Shaping a minibinder against a LytTR-type domain

The binder covers a largely hydrophobic surface where a helix lies beside several strands, with charged side chains around the rim. This surface belongs to an HTH LytTR-type domain-containing protein from Butyricicoccus pullicaecorum.

Target sequence: MKVLQKRIPAEAEEYAVLHLHAQDVATDRLVRYLEQEYFRAVRLLCRKGDQTVPVDCENVCCIETEGEVLRVCTMDDVLTLPERLYQVQRLLPQSFVQAARGVLVNLDRIECFEPLPNGLIRARLANQEYVYISRKYARELRERLKEGTL

Starting binder, 86 residues: GELERLARFLGNAFLAVFDRLFGDDDDDDSEESRAALAFLDSLSDEELEEYVEQLRRHPSVFARVFGGMNFVSPSFLYAMLRAYKQ

Here is the predicted structure of the unmutated complex.
């Protein structure tokens, strides 16, 4: 595919126009990648056993603290990352939010939500795993929405 | 334009649904919230999917409406609105 780049003034809105023969799963993924600006996020250098596995953030469904390391659940695998959760969150796209103490979820990988009694919300992820969004962090997301303007 | 107006309707619906699912019973019962949920109730599953797809195809329109809520994407919008209709 030919790619054209043009430098624009800082006050101008950045955008992309994709001239495609068809829309399919692959082109939808590309559109998503651009919308979420995954290209600005660094790759996570995760581990599986003794192997280093570079992971694109778009493929991460959730990240949770597990003892001294992070458990990184991707579309394909469960990996580890020897970093602090808050340090990793600073490298991630805005789609990654805290769901619970020690848990980040990629909102873009949620397939559905199920409200539960006592104010918890269960989210099913694209890798068929579940995360629970605690009342505290649900309220924090709500407050962030209230600060935004439509 | 018409697409931006649609985006604002879906944004209001998103906020109303979010408050119902994530709220602590202090939900806003405003006329705007009720109208937004009524709009969402009027859509078929196919119409909702098509409207969200139109927003995916026009990211500058989406950004103008949802830019203040930077963690909201067309996919998250769709997942939230679908949760209400189920």
């Amino acid at each position: 595919m030919k790619v054209l780049q043009k430098r624009i003034p800082a006050e101008a809105e950045e955008y992309a126009v994709l001239h495609l023969h068809a829309q399919d799963v692959a082109t939808d993924r590309l559109v998503r990648y651009l919308e979420q600006e995954y290209f600005r996020a660094v790759r996570l250098l995760c581990r599986k056993g003794d192997q280093t596995v570079p992971v694109d953030c778009e493929n991460v469904c959730c990240i949770e603290t597990e003892g001294e390391v992070l458990r990184v659940c991707t579309m394909d695998d469960v990996l580890t990352l020897p970093e602090r959760l808050y340090q990793v969150q600073r490298l991630l796209p805005q789609s990654f939010v805290q769901a619970a103490r020690g848990v980040l979820v990629n909102l873009d990988r949620i397939e559905c939500f199920e409200p539960l009694p006592n104010g918890l919300i269960r989210a099913r992820l694209a890798n068929q795993e579940y995360v629970y969004i605690s009342r505290k962090y649900a309220r924090e997301l709500r407050e962030r929405l209230k600060e935004g303007t439509l | 334009g018409e697409l931006e107006r649609l985006a604002r309707f879906l944004g209001n619906a998103f906020l109303a649904v979010f408050d119902r699912l994530f709220g602590d019973d202090d939900d806003d019962d405003s006329e705007e919230s009720r109208a937004a949920l009524a709009f969402l109730d009027s859509l078929s599953d196919e119409e909702l999917e098509e409207y969200v797809e139109q927003l995916r195809r026009h990211p500058s329109v989406f950004a103008r409406v949802f830019g203040g809520m930077n963690f909201v994407s067309p996919s998250f919008l769709y997942a939230m609105l679908r949760a209400y209709k189920q």

Nothing here is measured in a lab: every structure and outcome is a computed prediction. Each round makes one or more swaps in the current lead, the best binder so far.

1. Do E53Q and F76N improve, impair or maintain binding? They likely impair it severely. Binder Phe76, in helix 5, rests on target Leu107 and Phe113, while binder Glu53 in helix 3 has no steady contact. The variant cannot be placed confidently. Polar asparagine plausibly suits that greasy patch poorly, though neither swap is tested alone.

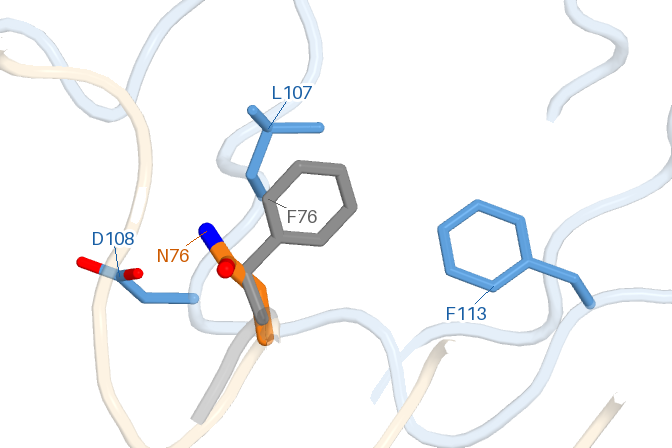
F76N laid onto the earlier pose near target Leu107, Asp108 and Phe113, with the old side chain gray, the new one orange and target residues blue. In every panel, a dashed line is a polar contact in that particular model; the description keeps to bonds found in a majority of the models.

2. Is it true that A83I would boost affinity? No, predicted affinity goes down. Binder Ala83, in helix 5, only grazes target Phe113, and the isoleucine variant has no reliable pose. A bulky, branched side chain may fit this spot badly.

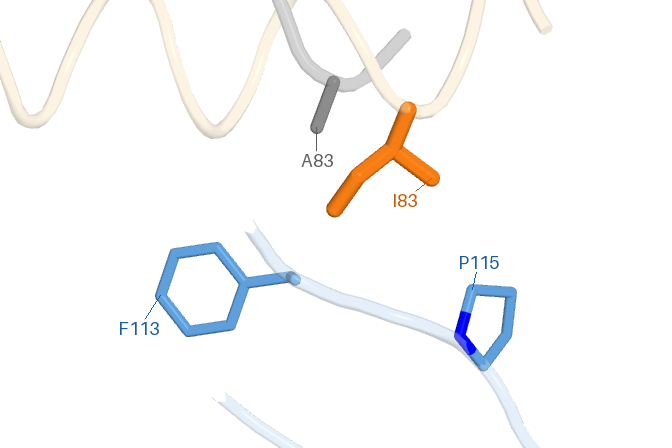
A83I beside target Phe113 and Pro115.

3. Should Y51E and F76L be kept? Yes, they are predicted to boost binding, and this becomes the current lead. Binder Leu76 covers target Leu107 and Phe113 as phenylalanine did, preserving the hydrophobic contact with less bulk. Binder position 51, in helix 3, has no steady contact before or after. Helix 1 gains packing on target Ala138 and Arg142, while binder Asn70 loses its packing on target Gln94. Either swap could be responsible.

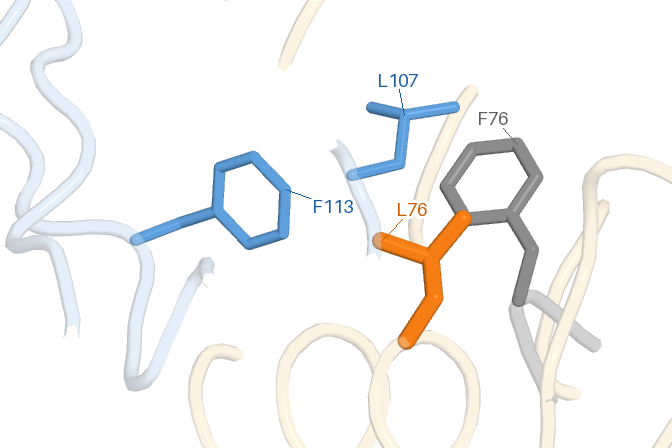
F76L against target Leu107 and Phe113.

4. What is the net effect of G11K and D24G? A large predicted loss in binding. Binder Gly11, in helix 1, brushes target Leu150, and binder Asp24, in a loop, forms a salt bridge with target Arg139. No dependable pose emerges. Lysine may crowd the target's tail and glycine cannot make the bridge, but their effects are not separated.

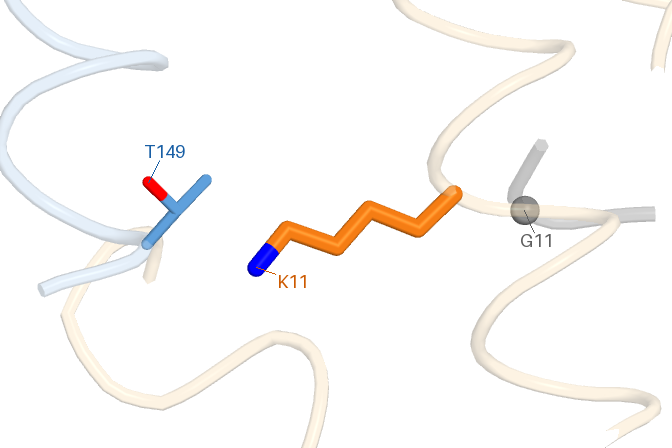
G11K near target Thr149.

5. How is binding likely to respond to D24K, F71D and L76F? It likely suffers badly, and the variant's position is uncertain. The binder's loop residue Phe71 nestles among target Leu107, Leu141, Arg144 and Leu145, where aspartate would put a charge into mostly nonpolar surroundings. Binder Lys24 would face target Arg139 with a like charge, and L76F restores the starting residue. Either charge swap could plausibly do harm.

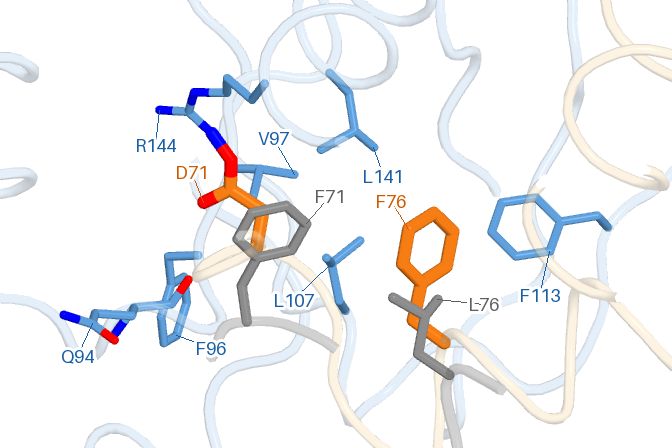
F71D and L76F among target Gln94, Leu107, Phe113, Leu141 and Arg144.

6. Would S75D raise affinity? No, predicted affinity falls sharply. Binder Ser75, in helix 5, has no steady target contact, and the variant finds no convincing pose, so contacts do not explain the drop. Repulsion from nearby target Asp108 is one possibility.

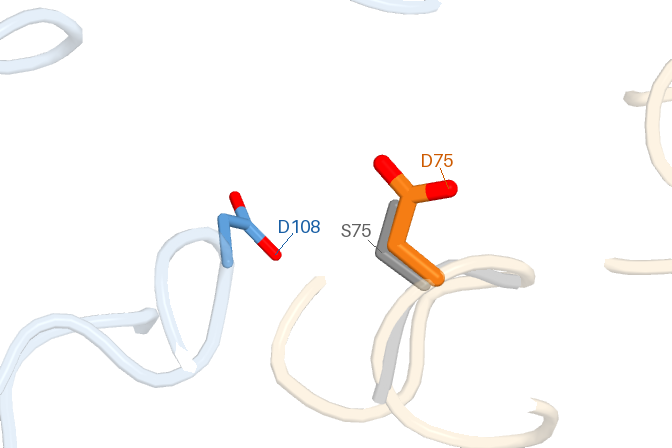
S75D laid onto the earlier pose near target Asp108.

7. Do L15V, R57Y and F71V belong in the design? No, they are predicted to undermine binding greatly. Binder Leu15, in helix 1, lies against target Arg142, Leu145 and Leu150, and binder Phe71 fills its hydrophobic hollow. Binder Arg57, in helix 3, just skims target Gln23. With no trustworthy pose, one can only infer that the short valines leave gaps.

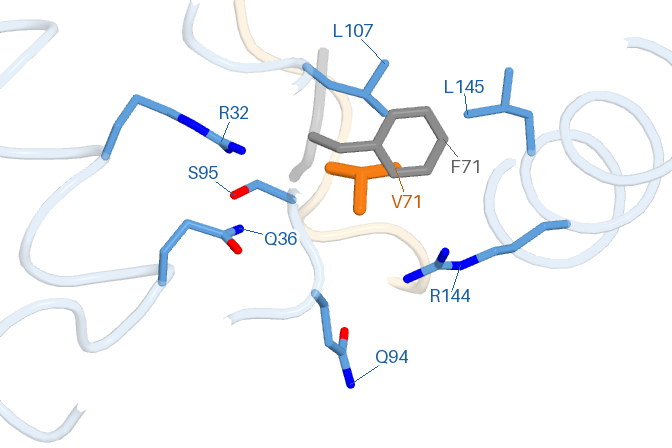
F71V near target Gln94, Leu107, Arg144 and Leu145.

8. Where do F22W, S75K and A83I leave binding overall? At a predicted net loss. In helix 1, binder Trp22 keeps phenylalanine's contacts with target Phe113, Ile121, Ile133 and Ala138. It also packs on target Arg135 and trades a backbone hydrogen bond there for a bond to the backbone of Ile133. Binder Lys75 gains a salt bridge with target Glu111, and Ile83 touches Phe113 as alanine did, while binder Met69 leaves target Leu150. The added contacts do not explain the loss, but A83I is suspect after round 2.

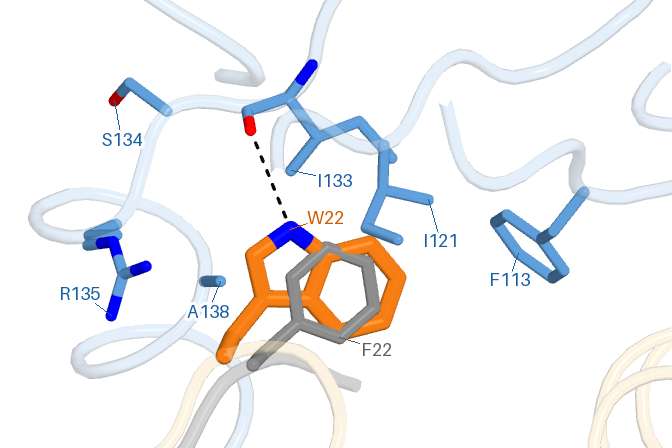
F22W among target Phe113, Ile121, Ile133, Arg135 and Ala138.

9. Does A83S help, hurt or leave binding alone? It likely helps, and the variant becomes the current lead. Binder Ser83 keeps alanine's contact with target Phe113 and adds a hydrogen bond to that residue's backbone. A small hydroxyl-bearing side chain seems well suited to this strand. Nearby, binder Leu21 reaches Phe113, Ala79 shifts from Phe113 to target Glu111, and binder Arg82 comes close to the like-charged target Arg124.

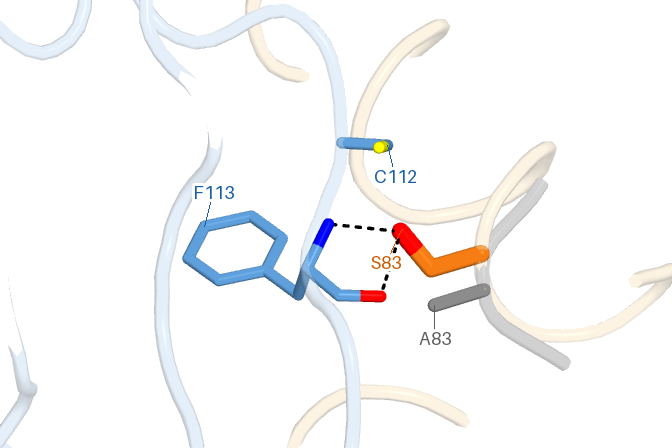
A83S beside target Cys112 and Phe113.

10. Is it true that R82E and S83T would strengthen binding? No, predicted affinity drops steeply. In helix 5, binder Glu82 removes the like-charge pairing with target Arg124 but makes no steady contact. Binder Thr83 retains serine's hydrogen bond and packing at target Phe113. Binder Leu21 and Met69 lose touch with target Phe113 and Leu150, respectively. Threonine branches like isoleucine and may fit poorly, but the contacts leave so large a drop unexplained.

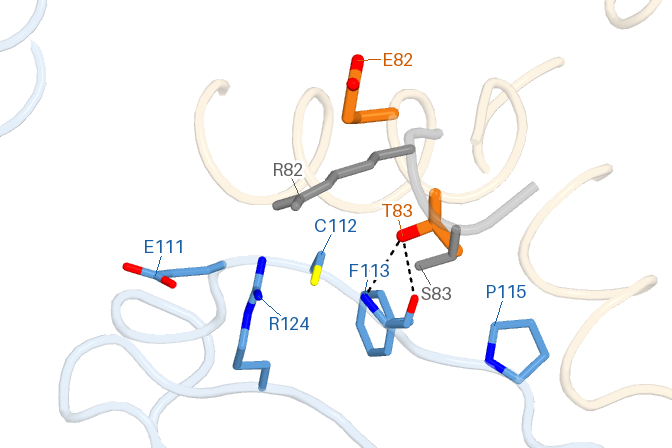
R82E and S83T near target Glu111, Phe113 and Arg124.

11. Should L15F, F18D and M80F go forward? No, they seem to weaken modelled binding drastically, leaving no credible pose. Binder Phe18, in helix 1, sits on target Ala138, Leu141, Arg142 and Leu145, and aspartate would strip away that broad nonpolar contact. The new rings could also crowd target Leu145 and Leu150 at binder position 15, or Phe113 at position 80 in helix 5. The blame cannot be divided.

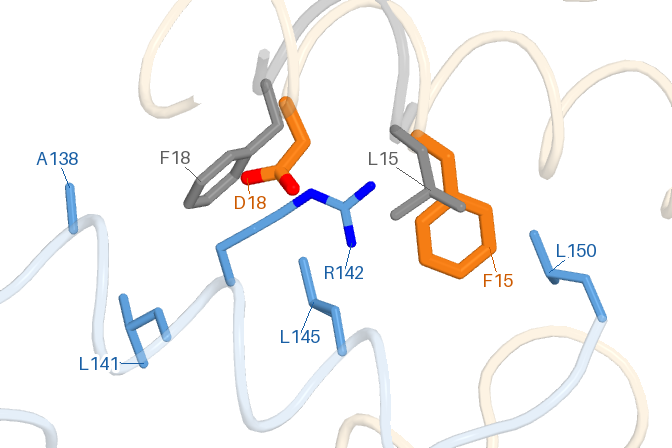
F18D and L15F laid onto the earlier pose near target Ala138, Leu141, Arg142, Leu145 and Leu150.

12. What is the combined effect of A63I and L76V? A heavy predicted loss, with the binder's placement unresolved. Valine may be too short to span target Leu107 and Phe113 as binder Leu76 does, and it favors helices less. Binder Ala63, in helix 4, has no steady target contact, but isoleucine there could disturb the binder's own fold.

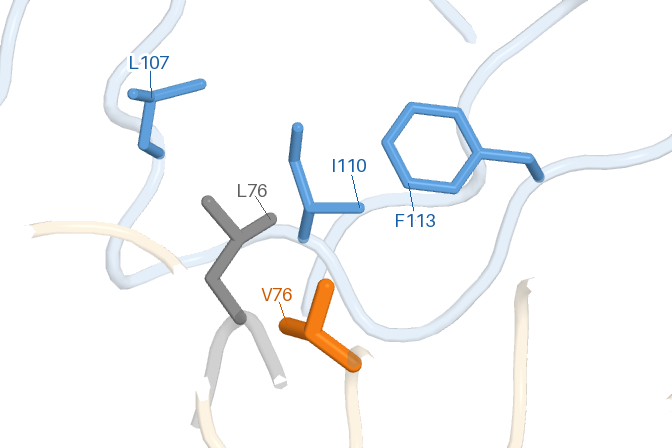
L76V near target Leu107, Ile110 and Phe113.

13. Are L21Q, D24E and S73N likely to improve, impair or maintain binding? They likely impair it greatly, and no firm pose results. Binder Leu21, in helix 1, covers target Phe113 and Pro115, a nonpolar spot that probably suits glutamine poorly. Asparagine may upset the hydrogen bond from the binder's loop residue Ser73 to target Asp108. Binder Asp24 now only grazes target Arg139, so it has little contact to lose.

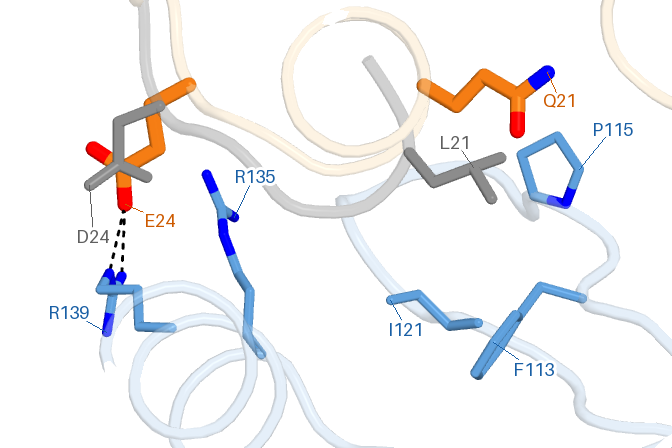
L21Q and D24E near target Phe113, Pro115, Ile121 and Arg139.

14. Would S75D boost affinity in the current lead, which now carries Ser83? No, predicted affinity again falls far. Binder Ser75 lightly touches target Asp108 and Ile110, whereas aspartate holds no steady contact. A new backbone hydrogen bond from binder Phe71 to target Arg32 does not make up for it. Both results with this swap fit repulsion from an acidic rim.

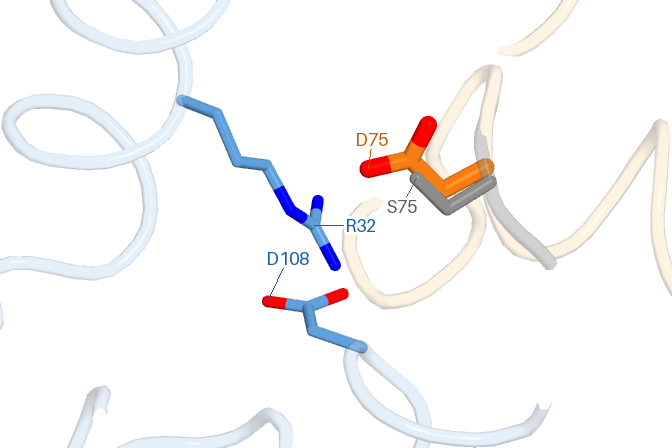
S75D with target Arg32 and Asp108.

15. Are L21I, D24G and M80I worth adopting? Yes, they are predicted to boost binding and give a new current lead. Binder Ile21 keeps target Phe113 and Pro115 and also reaches Ile121, while binder Ile80 takes over methionine's contact with Phe113. Binder position 24 exchanges a faint touch on target Arg139 for one on Arg142. Binder Phe22 gains target Leu141, though binder Phe18 loses Ala138. Fuller hydrophobic packing may explain the gain, but no swap earns the credit alone. Since D24G is tolerated here, G11K looks the likelier culprit in round 4.

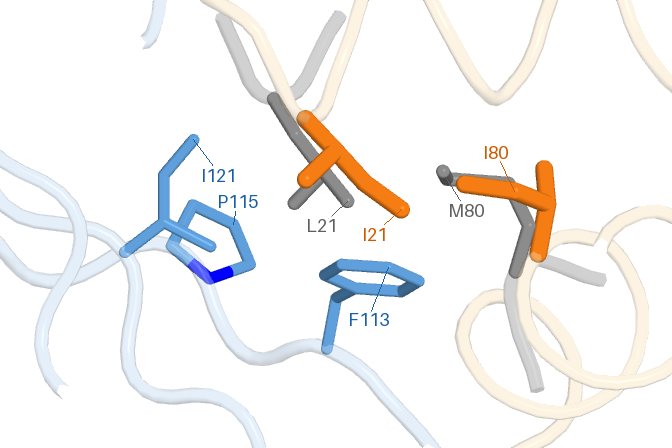
L21I and M80I against target Phe113, Pro115 and Ile121.

16. What net effect does N70G have? Essentially none on predicted binding, so the current lead stays. The binder's loop residue Asn70 hydrogen-bonds to the backbone of target Arg144, while glycine merely brushes target Gln94. That bond appears dispensable.

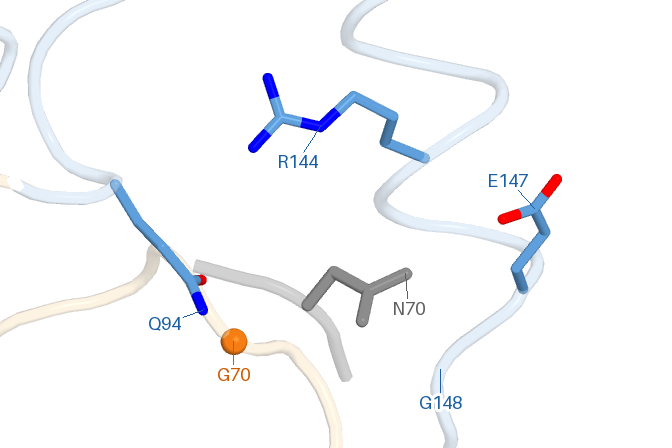
N70G near target Gln94, Arg144, Glu147 and Gly148.

The best design overall comes from round 15 and carries L21I, D24G, Y51E, F76L, M80I and A83S. Its interface is confidently modelled, and it is predicted to bind far better than the starting binder.

Final sequence: GELERLARFLGNAFLAVFDRIFGGDDDDDSEESRAALAFLDSLSDEELEEEVEQLRRHPSVFARVFGGMNFVSPSLLYAILRSYKQ

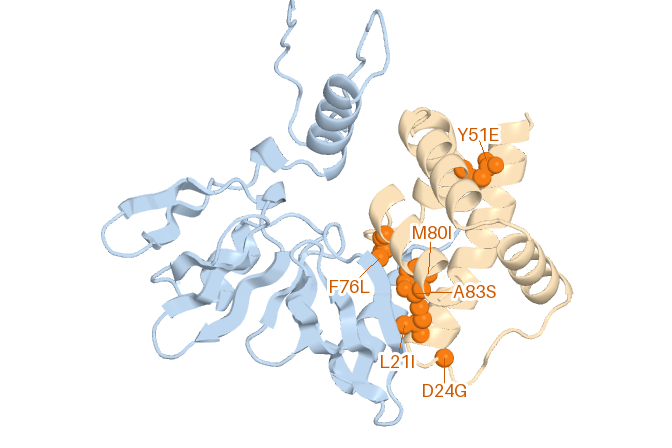
The final complex, with the target pale blue, the binder pale orange and side chains that differ from the start as orange spheres.

For this target, the predictions favor broad hydrophobic coverage. Binder Phe14, Phe18, Met69 and Phe71 cover the target's helix around Leu141 and Leu145, and Phe22 bridges from that helix to the strands. Around target Phe113, the favored set is aliphatic: isoleucine at binder positions 21 and 80 and leucine at 76, though each arrives alongside other swaps. At the rim, binder Ser73 bonds to target Asp108 and binder Asp19 pairs with target Lys146. The clearest single gain is a small serine at binder position 83, bonding to the backbone of target Phe113.

The predictions argue most directly against aspartate at binder position 75 and isoleucine at 83. With less certainty, since these swaps come in combinations, they disfavor polar or charged residues at binder positions 18, 21, 71 and 76, valine at 15, 71 and 76, and lysine at 11.